Client: The target is a bacterial YcfA family protein: MSNIPVLKPQEVVRILENLEFVEVRQKGSHRQFRHEDGRATTVPFHKGRDISPKLLRQIASDIELTVEAMLEAR

The starting nanobody, numbered sequentially along its chain, is: QVQLVESGGGMVQPGGSLRLSCAASGFTSRVYRDSWVRRAPGKGPEWVSYISSISGRTDYADSVKGRFTISRDNAKNTLYLQMNSLKPEDTALYYCAREDLVRPRKSNDIWGQGTQVTVSS

Folding the sequences together gives this model.
């Protein structure tokens, strides 16, 4: 669990949906997701760009999980 | 409302086998990790194994690898631990636990009451 993968935006969205987040808004290439308990995060959808490990850590922090726990929803 | 109930413990000779069960009820989240944790006399809790709800991925403590197998029956909502080649050092109270990954703010790890395993000649 030492390596943080590079994921496609679609894979991150699937993880968020498995964790019961719902897309609530899109601003340009950025799609915002919210959970009923008030947690929220944003996933960029740029042409051909993957989600960096740094951004994946930020998304995990936003949803209050470790990256390792977040990846259990993959 | 949520509950975990362990069963299947008992007394067995070294080299023997036991199968522990953990019946889960009242849980609604689909993404979680189920674990077996044990507490030997005079020692703190020791993680034994986990299984992921979605992927079914498993891992084991080094002390039990090759001897213990974790599994889950989703139709029965029941977690299992098959314990083979038991040793006296496996003597402990065995707990199952569930970590809810959908609602981490409400995830105080849910624990059963435990089932005793005693390995003795």
């Amino acid at each position: 669990m030492s390596n943080i993968p590079v994921l496609k935006p679609q894979e991150v969205v699937r993880i968020l949906e498995n964790l019961e987040f719902v897309e609530v808004r899109q601003k340009g290439s950025h799609r915002q997701f919210r959970h009923e308990d008030g947690r929220a995060t944003t996933v960029p959808f740029h042409k051909g760009r993957d989600i960096s490990p740094k951004l994946l850590r930020q998304i995990a922090s936003d949803i209050e999980l470790t990256v390792e726990a977040m990846l259990e929803a993959r | 409302q949520v509950q975990l109930v362990e069963s299947g413990g008992g007394m067995v000779q070294p080299g023997g086998s036991l199968r522990l069960s953990c019946a889960a009820s009242g849980f609604t989240s689909r993404v979680y990790r189920d674990s077996w944790v044990r507490r030997a006399p005079g020692k703190g809790p020791e993680w034994v194994s986990y299984i992921s709800s979605i992927s079914g991925r498993t891992d084991y403590a080094d002390s039990v690898k090759g001897r213990f197998t974790i599994s889950r029956d989703n139709a029965k909502n029941t977690l299992y631990l098959q314990m083979n080649s038991l040793k006296p050092e496996d003597t402990a109270l065995y707990y199952c636990a569930r970590e809810d990954l959908v609602r981490p703010r409400k995830s105080n790890d849910i624990w059963g009451q435990g089932t005793q395993v005693t390995v003795s000649s």

Consultant: All structures and binding effects here come from computed models of the complex, not from measurements.

Client: What does P104Y in the binder's CDR3 do?

Consultant: Predicted affinity decreases sharply. Proline rests against the target's R39 and L65, whereas tyrosine finds no lasting contact. A salt bridge appears between binder R33 and target E72, but does not compensate. The compact proline ring probably both fits this spot and shapes the loop.

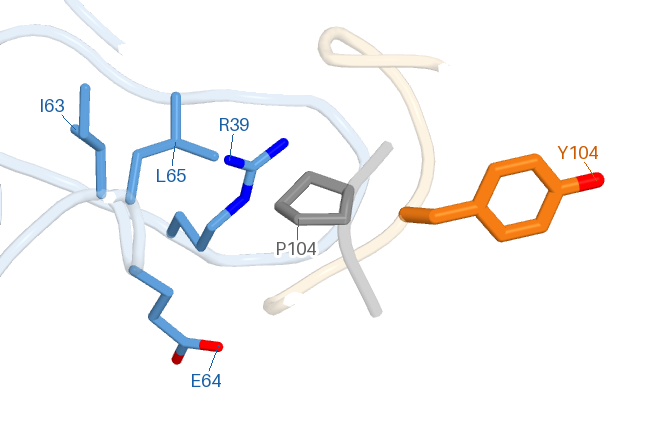
P104Y near target R39, I63, E64 and L65, with the old side chain gray, the new one orange and target residues blue. Throughout, dashed lines are the polar contacts of just the one model drawn; the text counts only contacts that most of the models share.

Client: How about I54F in CDR2 with R105L in CDR3?

Consultant: The predicted effect is negative. Phenylalanine lies against target N18, A73 and R74, where isoleucine only grazed the surface, and binder S55 gains a hydrogen bond to target E72. Leucine still touches target R39 and E64, but loses arginine's salt bridge to E64 and hydrogen bond to the D37 backbone. Those polar losses may outweigh the gains, though the two substitutions aren't separated.

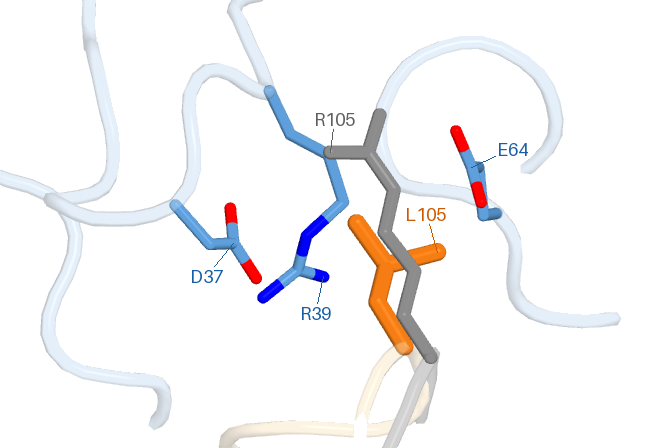
R105L beside target D37, R39 and E64.

Client: And R33Q in CDR1?

Consultant: Its predicted effect is strongly negative. Arginine leans on target E72, and with the shorter, neutral glutamine the binder can't be placed reliably. That modest contact alone doesn't explain so large a drop.

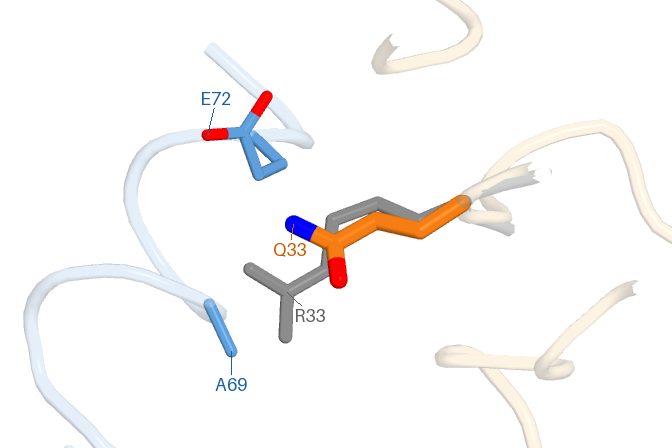
R33Q with target A69 and E72.

Client: What happens with R105S?

Consultant: It decreases predicted affinity. Serine makes no stable contact, giving up the salt bridge with target E64 and the hydrogen bond to the D37 backbone. Arginine's reach and charge seem worth having here, even beside the target's similarly charged R39.

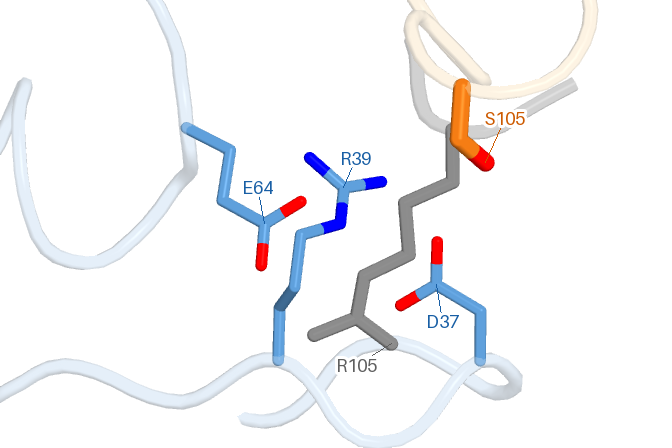
R105S near target D37, R39 and E64.

Client: Suppose CDR3 takes both L101H and R105Y.

Consultant: There is a large decrease in predicted affinity. Leucine sat against target E72 and arginine bonded to D37 and E64, but this variant has no trustworthy pose. I can't describe new contacts or assign the loss to either substitution.

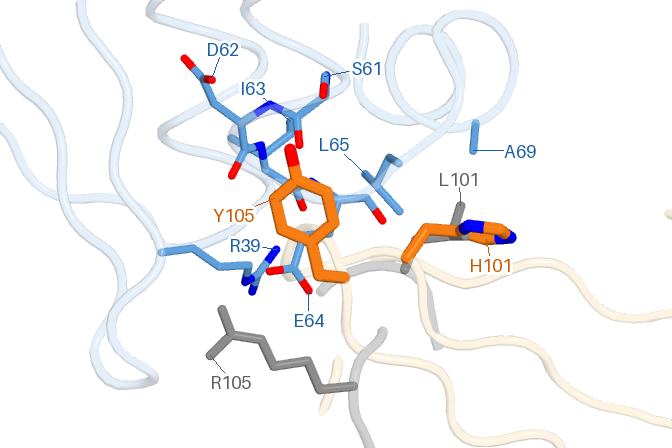
L101H and R105Y laid onto the earlier design's pose, with target R39, S61, D62, I63, E64, L65 and A69.

Client: What about Y50L with I54R, both in CDR2?

Consultant: The predicted effect is positive, and this variant becomes the working design. Where isoleucine only brushed the target's C-terminal end, arginine rests on A73 and hydrogen-bonds to the backbone of A73 and R74. A long, positive hydrogen-bond donor suits the exposed backbone oxygens at the end of a helix. Binder R57 also gains a salt bridge with target E68. Tyrosine 50 hardly reached target E72 and leucine makes no regular contact, so the contacts point to position 54 without isolating it.

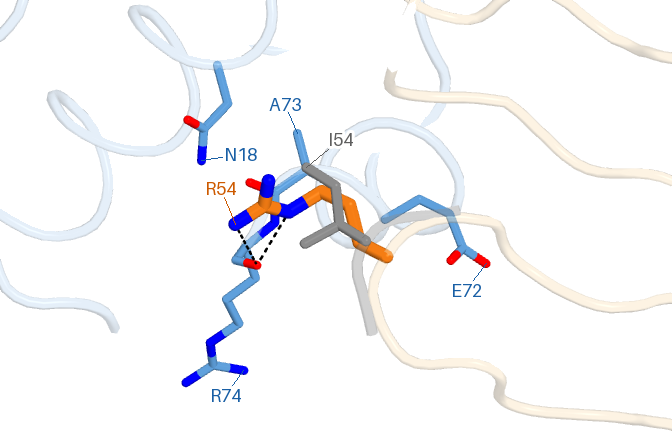
I54R among target N18, E72, A73 and R74.

Client: From there, what do R57K in CDR2 and L101K in CDR3 do?

Consultant: Together they greatly decrease predicted affinity. In the working design, R57 forms salt bridges with target E68 and E72, and L101 lies against E72. With the lysines, the binder's placement is uncertain. Positive charge alone apparently doesn't satisfy this acidic helix, though either substitution could be responsible.

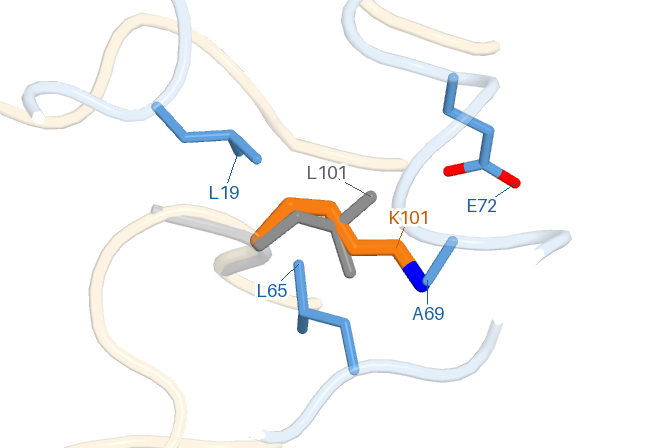
L101K near target L19, L65, A69 and E72.

Client: How does R33Y fare?

Consultant: Predicted affinity is essentially unchanged, so the working design keeps arginine. Tyrosine gives up the salt bridge that R33 now makes with target E68, but still covers E72 and adds A69. Binder S52 and S55 gain contacts with target E72, and binder L101 with target A69, which may offset the loss.

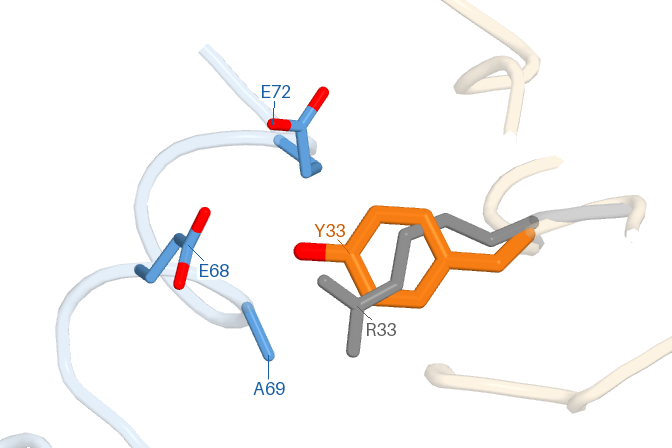
R33Y beside target E68, A69 and E72.

Client: And R103K combined with R105Y in CDR3?

Consultant: That pair has a negative predicted effect. Lysine keeps the charge but not arginine's salt bridges with target E20 and E36. Tyrosine touches target D37 without the former backbone hydrogen bond or the E64 salt bridge. Binder V102 also loses its backbone hydrogen bond to target H35, so the loop appears to loosen at several points.

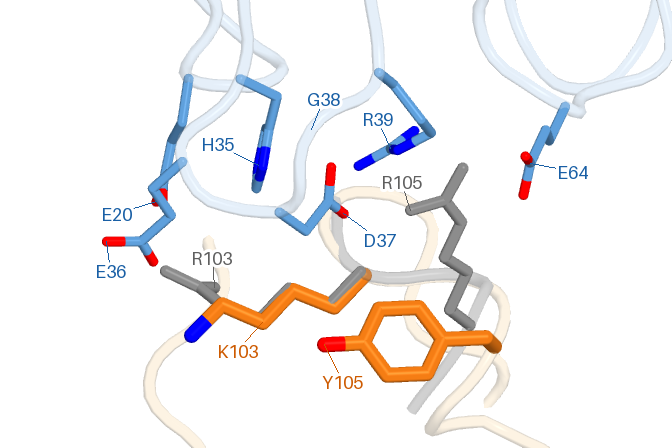
R103K and R105Y with target E20, H35, E36, D37, G38, R39 and E64.

Client: What does P104N give?

Consultant: A strongly negative predicted effect. Asparagine only skims target L65, where proline nestled against R39 and L65. Salt bridges from binder R103 to target E36 and binder R57 to target E68 also disappear. As with tyrosine, this suggests that proline's shape and rigidity are hard to replace.

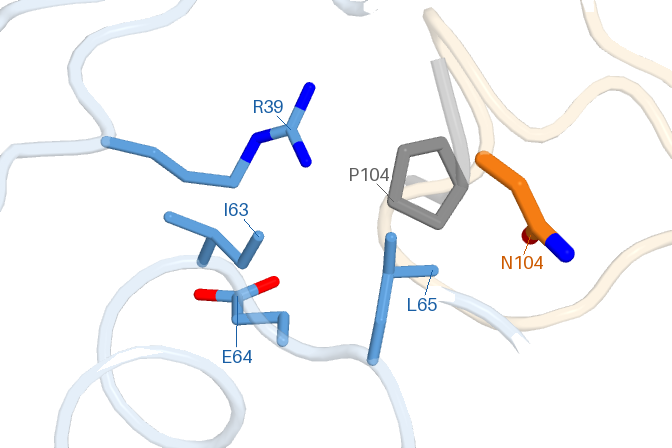
P104N near target R39, I63, E64 and L65.

Client: What about R33L?

Consultant: The predicted effect is neutral, and arginine stays. Leucine keeps the contact with target E72, although binder V31 loses its own, and positions 33 and 57 both stop pairing with target E68. Since leucine and tyrosine are tolerated here while glutamine was costly in the starting design, nonpolar packing surface may matter more than charge at position 33.

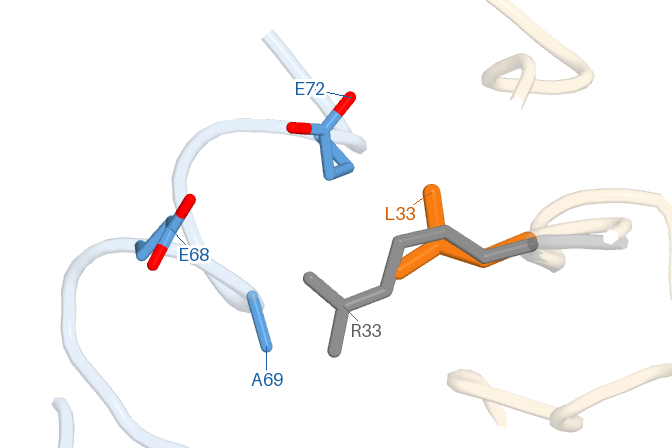
R33L with target E68, A69 and E72.

Client: And if R33Y comes with R103D?

Consultant: Predicted affinity decreases steeply. No dependable pose emerges, leaving the new contacts unknown. R33Y alone was neutral, which implicates R103D or the combination. Aspartate would put a negative charge where arginine paired with target E20 and E36, so repulsion is a likely cause.

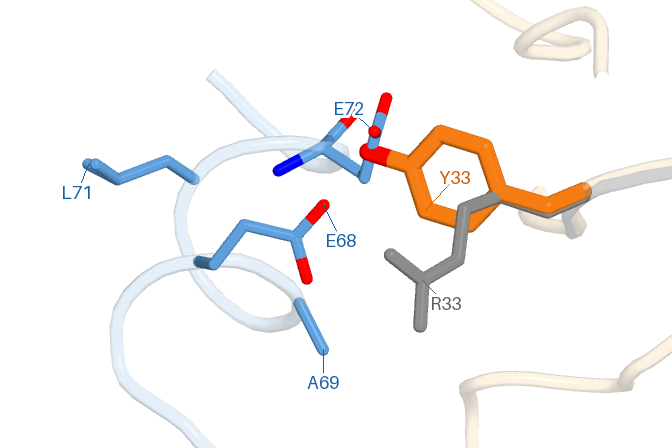
R33Y, with the variant laid onto the earlier design's pose, beside target E68, A69, L71 and E72.

Client: How do V31N in CDR1 and R54N in CDR2 behave together?

Consultant: Their predicted effect is very negative. Valine fitted against target N18, L19, E72 and A73, while N31 offers just a hydrogen bond to the N18 backbone. N54 loses the bonds to the target's A73 and R74 backbone and scarcely meets E72. Neighbouring contacts rearrange too, with binder S52 losing its hydrogen bond to target E72. Both substitutions plausibly contribute.

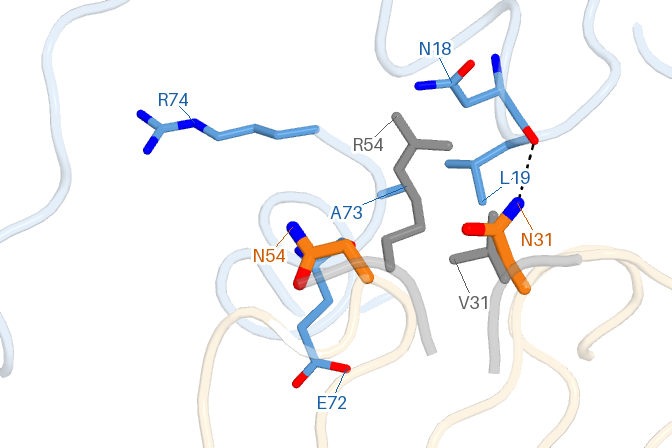
V31N and R54N among target N18, L19, E72, A73 and R74.

Client: What does D109P in CDR3 do?

Consultant: Predicted affinity increases, so D109P joins Y50L and I54R in the working design. Neither aspartate nor proline consistently touches the target, so the contacts don't explain the gain. Proline might restrain the loop, or removing a negative charge might help near an acidic surface, but both ideas are conjecture.

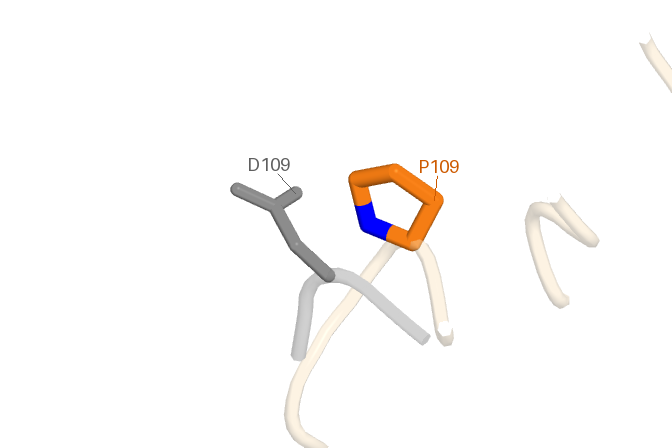
D109P, with no target residue close enough to be drawn.

Client: How about R57W?

Consultant: This variant decreases predicted affinity. Arginine's salt bridge with target E72 goes, and tryptophan settles on nothing in its place. Binder R33 switches its salt bridge from target E68 to E72, amid other small shifts. A flexible, charged side chain seems better suited to these glutamates than a bulky aromatic one.

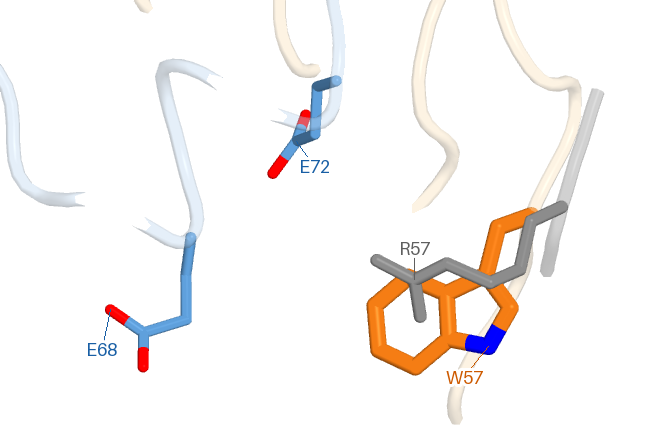
R57W near target E68 and E72.

Client: And R54S?

Consultant: The predicted effect is negative. Serine hydrogen-bonds to the backbone of target E72, instead of reaching A73 and R74 as arginine does. Because this substitution comes alone, it supports the idea that arginine contributed to the gain from Y50L with I54R.

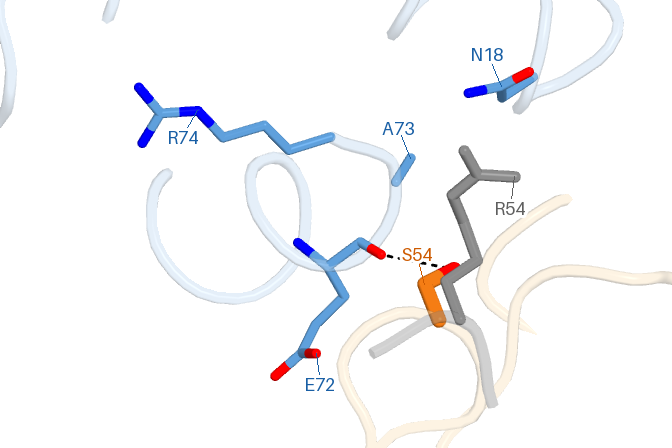
R54S beside target N18, E72, A73 and R74.

Client: What comes of S52K in CDR2 with V102R in CDR3?

Consultant: A large decrease in predicted affinity. Serine hydrogen-bonded to target E72, while valine lay against target L19 and E20 and made backbone hydrogen bonds to H35 and R39. The variant has no reliable binding position. Long side chains may crowd these close contacts, but their separate effects are unknown.

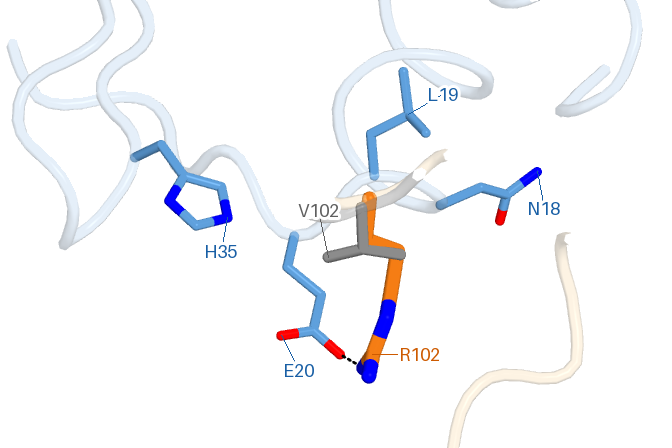
V102R with target N18, L19, E20 and H35.

Client: What happens with V31L?

Consultant: Predicted affinity decreases sharply. Leucine still meets target N18, L19 and A73 but no longer E72, and binder R54 loses its hydrogen bond to the target's A73 backbone. These are small changes for such a drop. Valine's compact, branched shape may be what lets this region sit close.

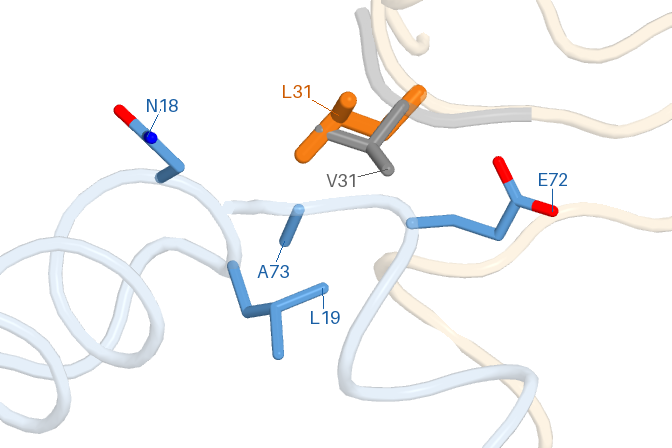
V31L among target N18, L19, E72 and A73.

Client: And R105I?

Consultant: Its predicted effect is negative. Isoleucine holds no persistent contact, losing the salt bridge with target E64, the hydrogen bond to the D37 backbone and the packing against R39. Like serine, it appears to lack the reach and charge this position uses.

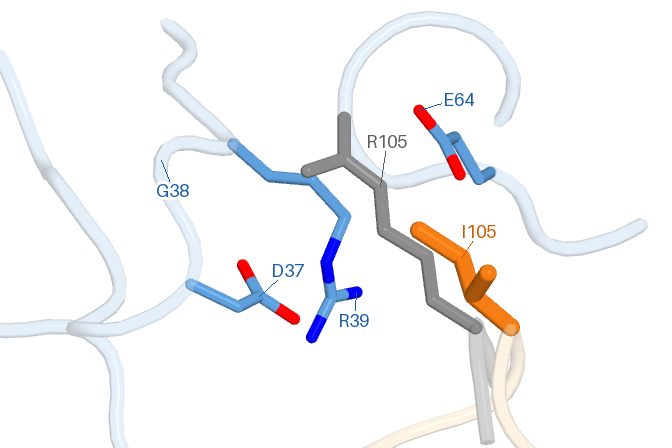
R105I near target D37, G38, R39 and E64.

Client: Which design is best overall?

Consultant: The working design with Y50L, I54R and D109P. Its predicted affinity is far higher than the starting design's, and its interface is modelled with confidence. Its sequence is: QVQLVESGGGMVQPGGSLRLSCAASGFTSRVYRDSWVRRAPGKGPEWVSLISSRSGRTDYADSVKGRFTISRDNAKNTLYLQMNSLKPEDTALYYCAREDLVRPRKSNPIWGQGTQVTVSS

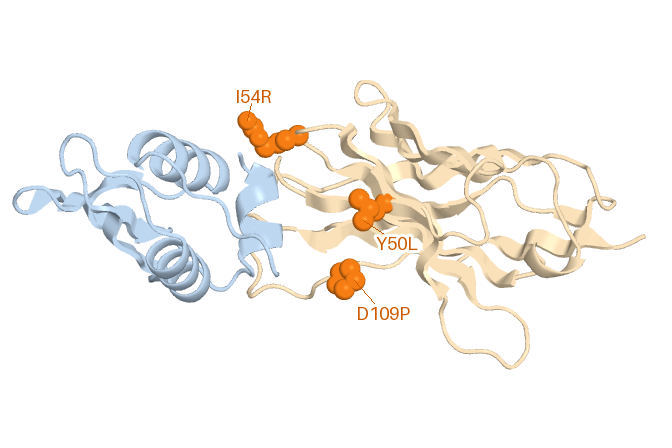
The whole final complex, with the target pale blue, the binder pale orange and side chains that differ from the start as orange spheres.

Client: So what does this target want from a binder?

Consultant: The predictions favor arginines reaching to a largely acidic surface, around compact residues that fit closely. Binder R103 pairs with target E20 and E36, binder R105 with target E64, and binder R57 with target E72, while binder R54 bonds to the target's C-terminal backbone.

For the close fit, they favor valine at binder position 31, against target N18, L19 and A73, and proline at 104, against target R39 and L65. The binder's small polar S52 and nonpolar L101 and V102 also look worth keeping, though they were changed only in paired substitutions. Binder position 33 accepts arginine, tyrosine or leucine, and proline is preferred to aspartate at 109 despite lacking a lasting contact.

The predictions disfavor glutamine at 33, leucine at 31, replacing the proline at 104, trading away the arginines at 54, 57 or 105, and probably any negative charge at 103.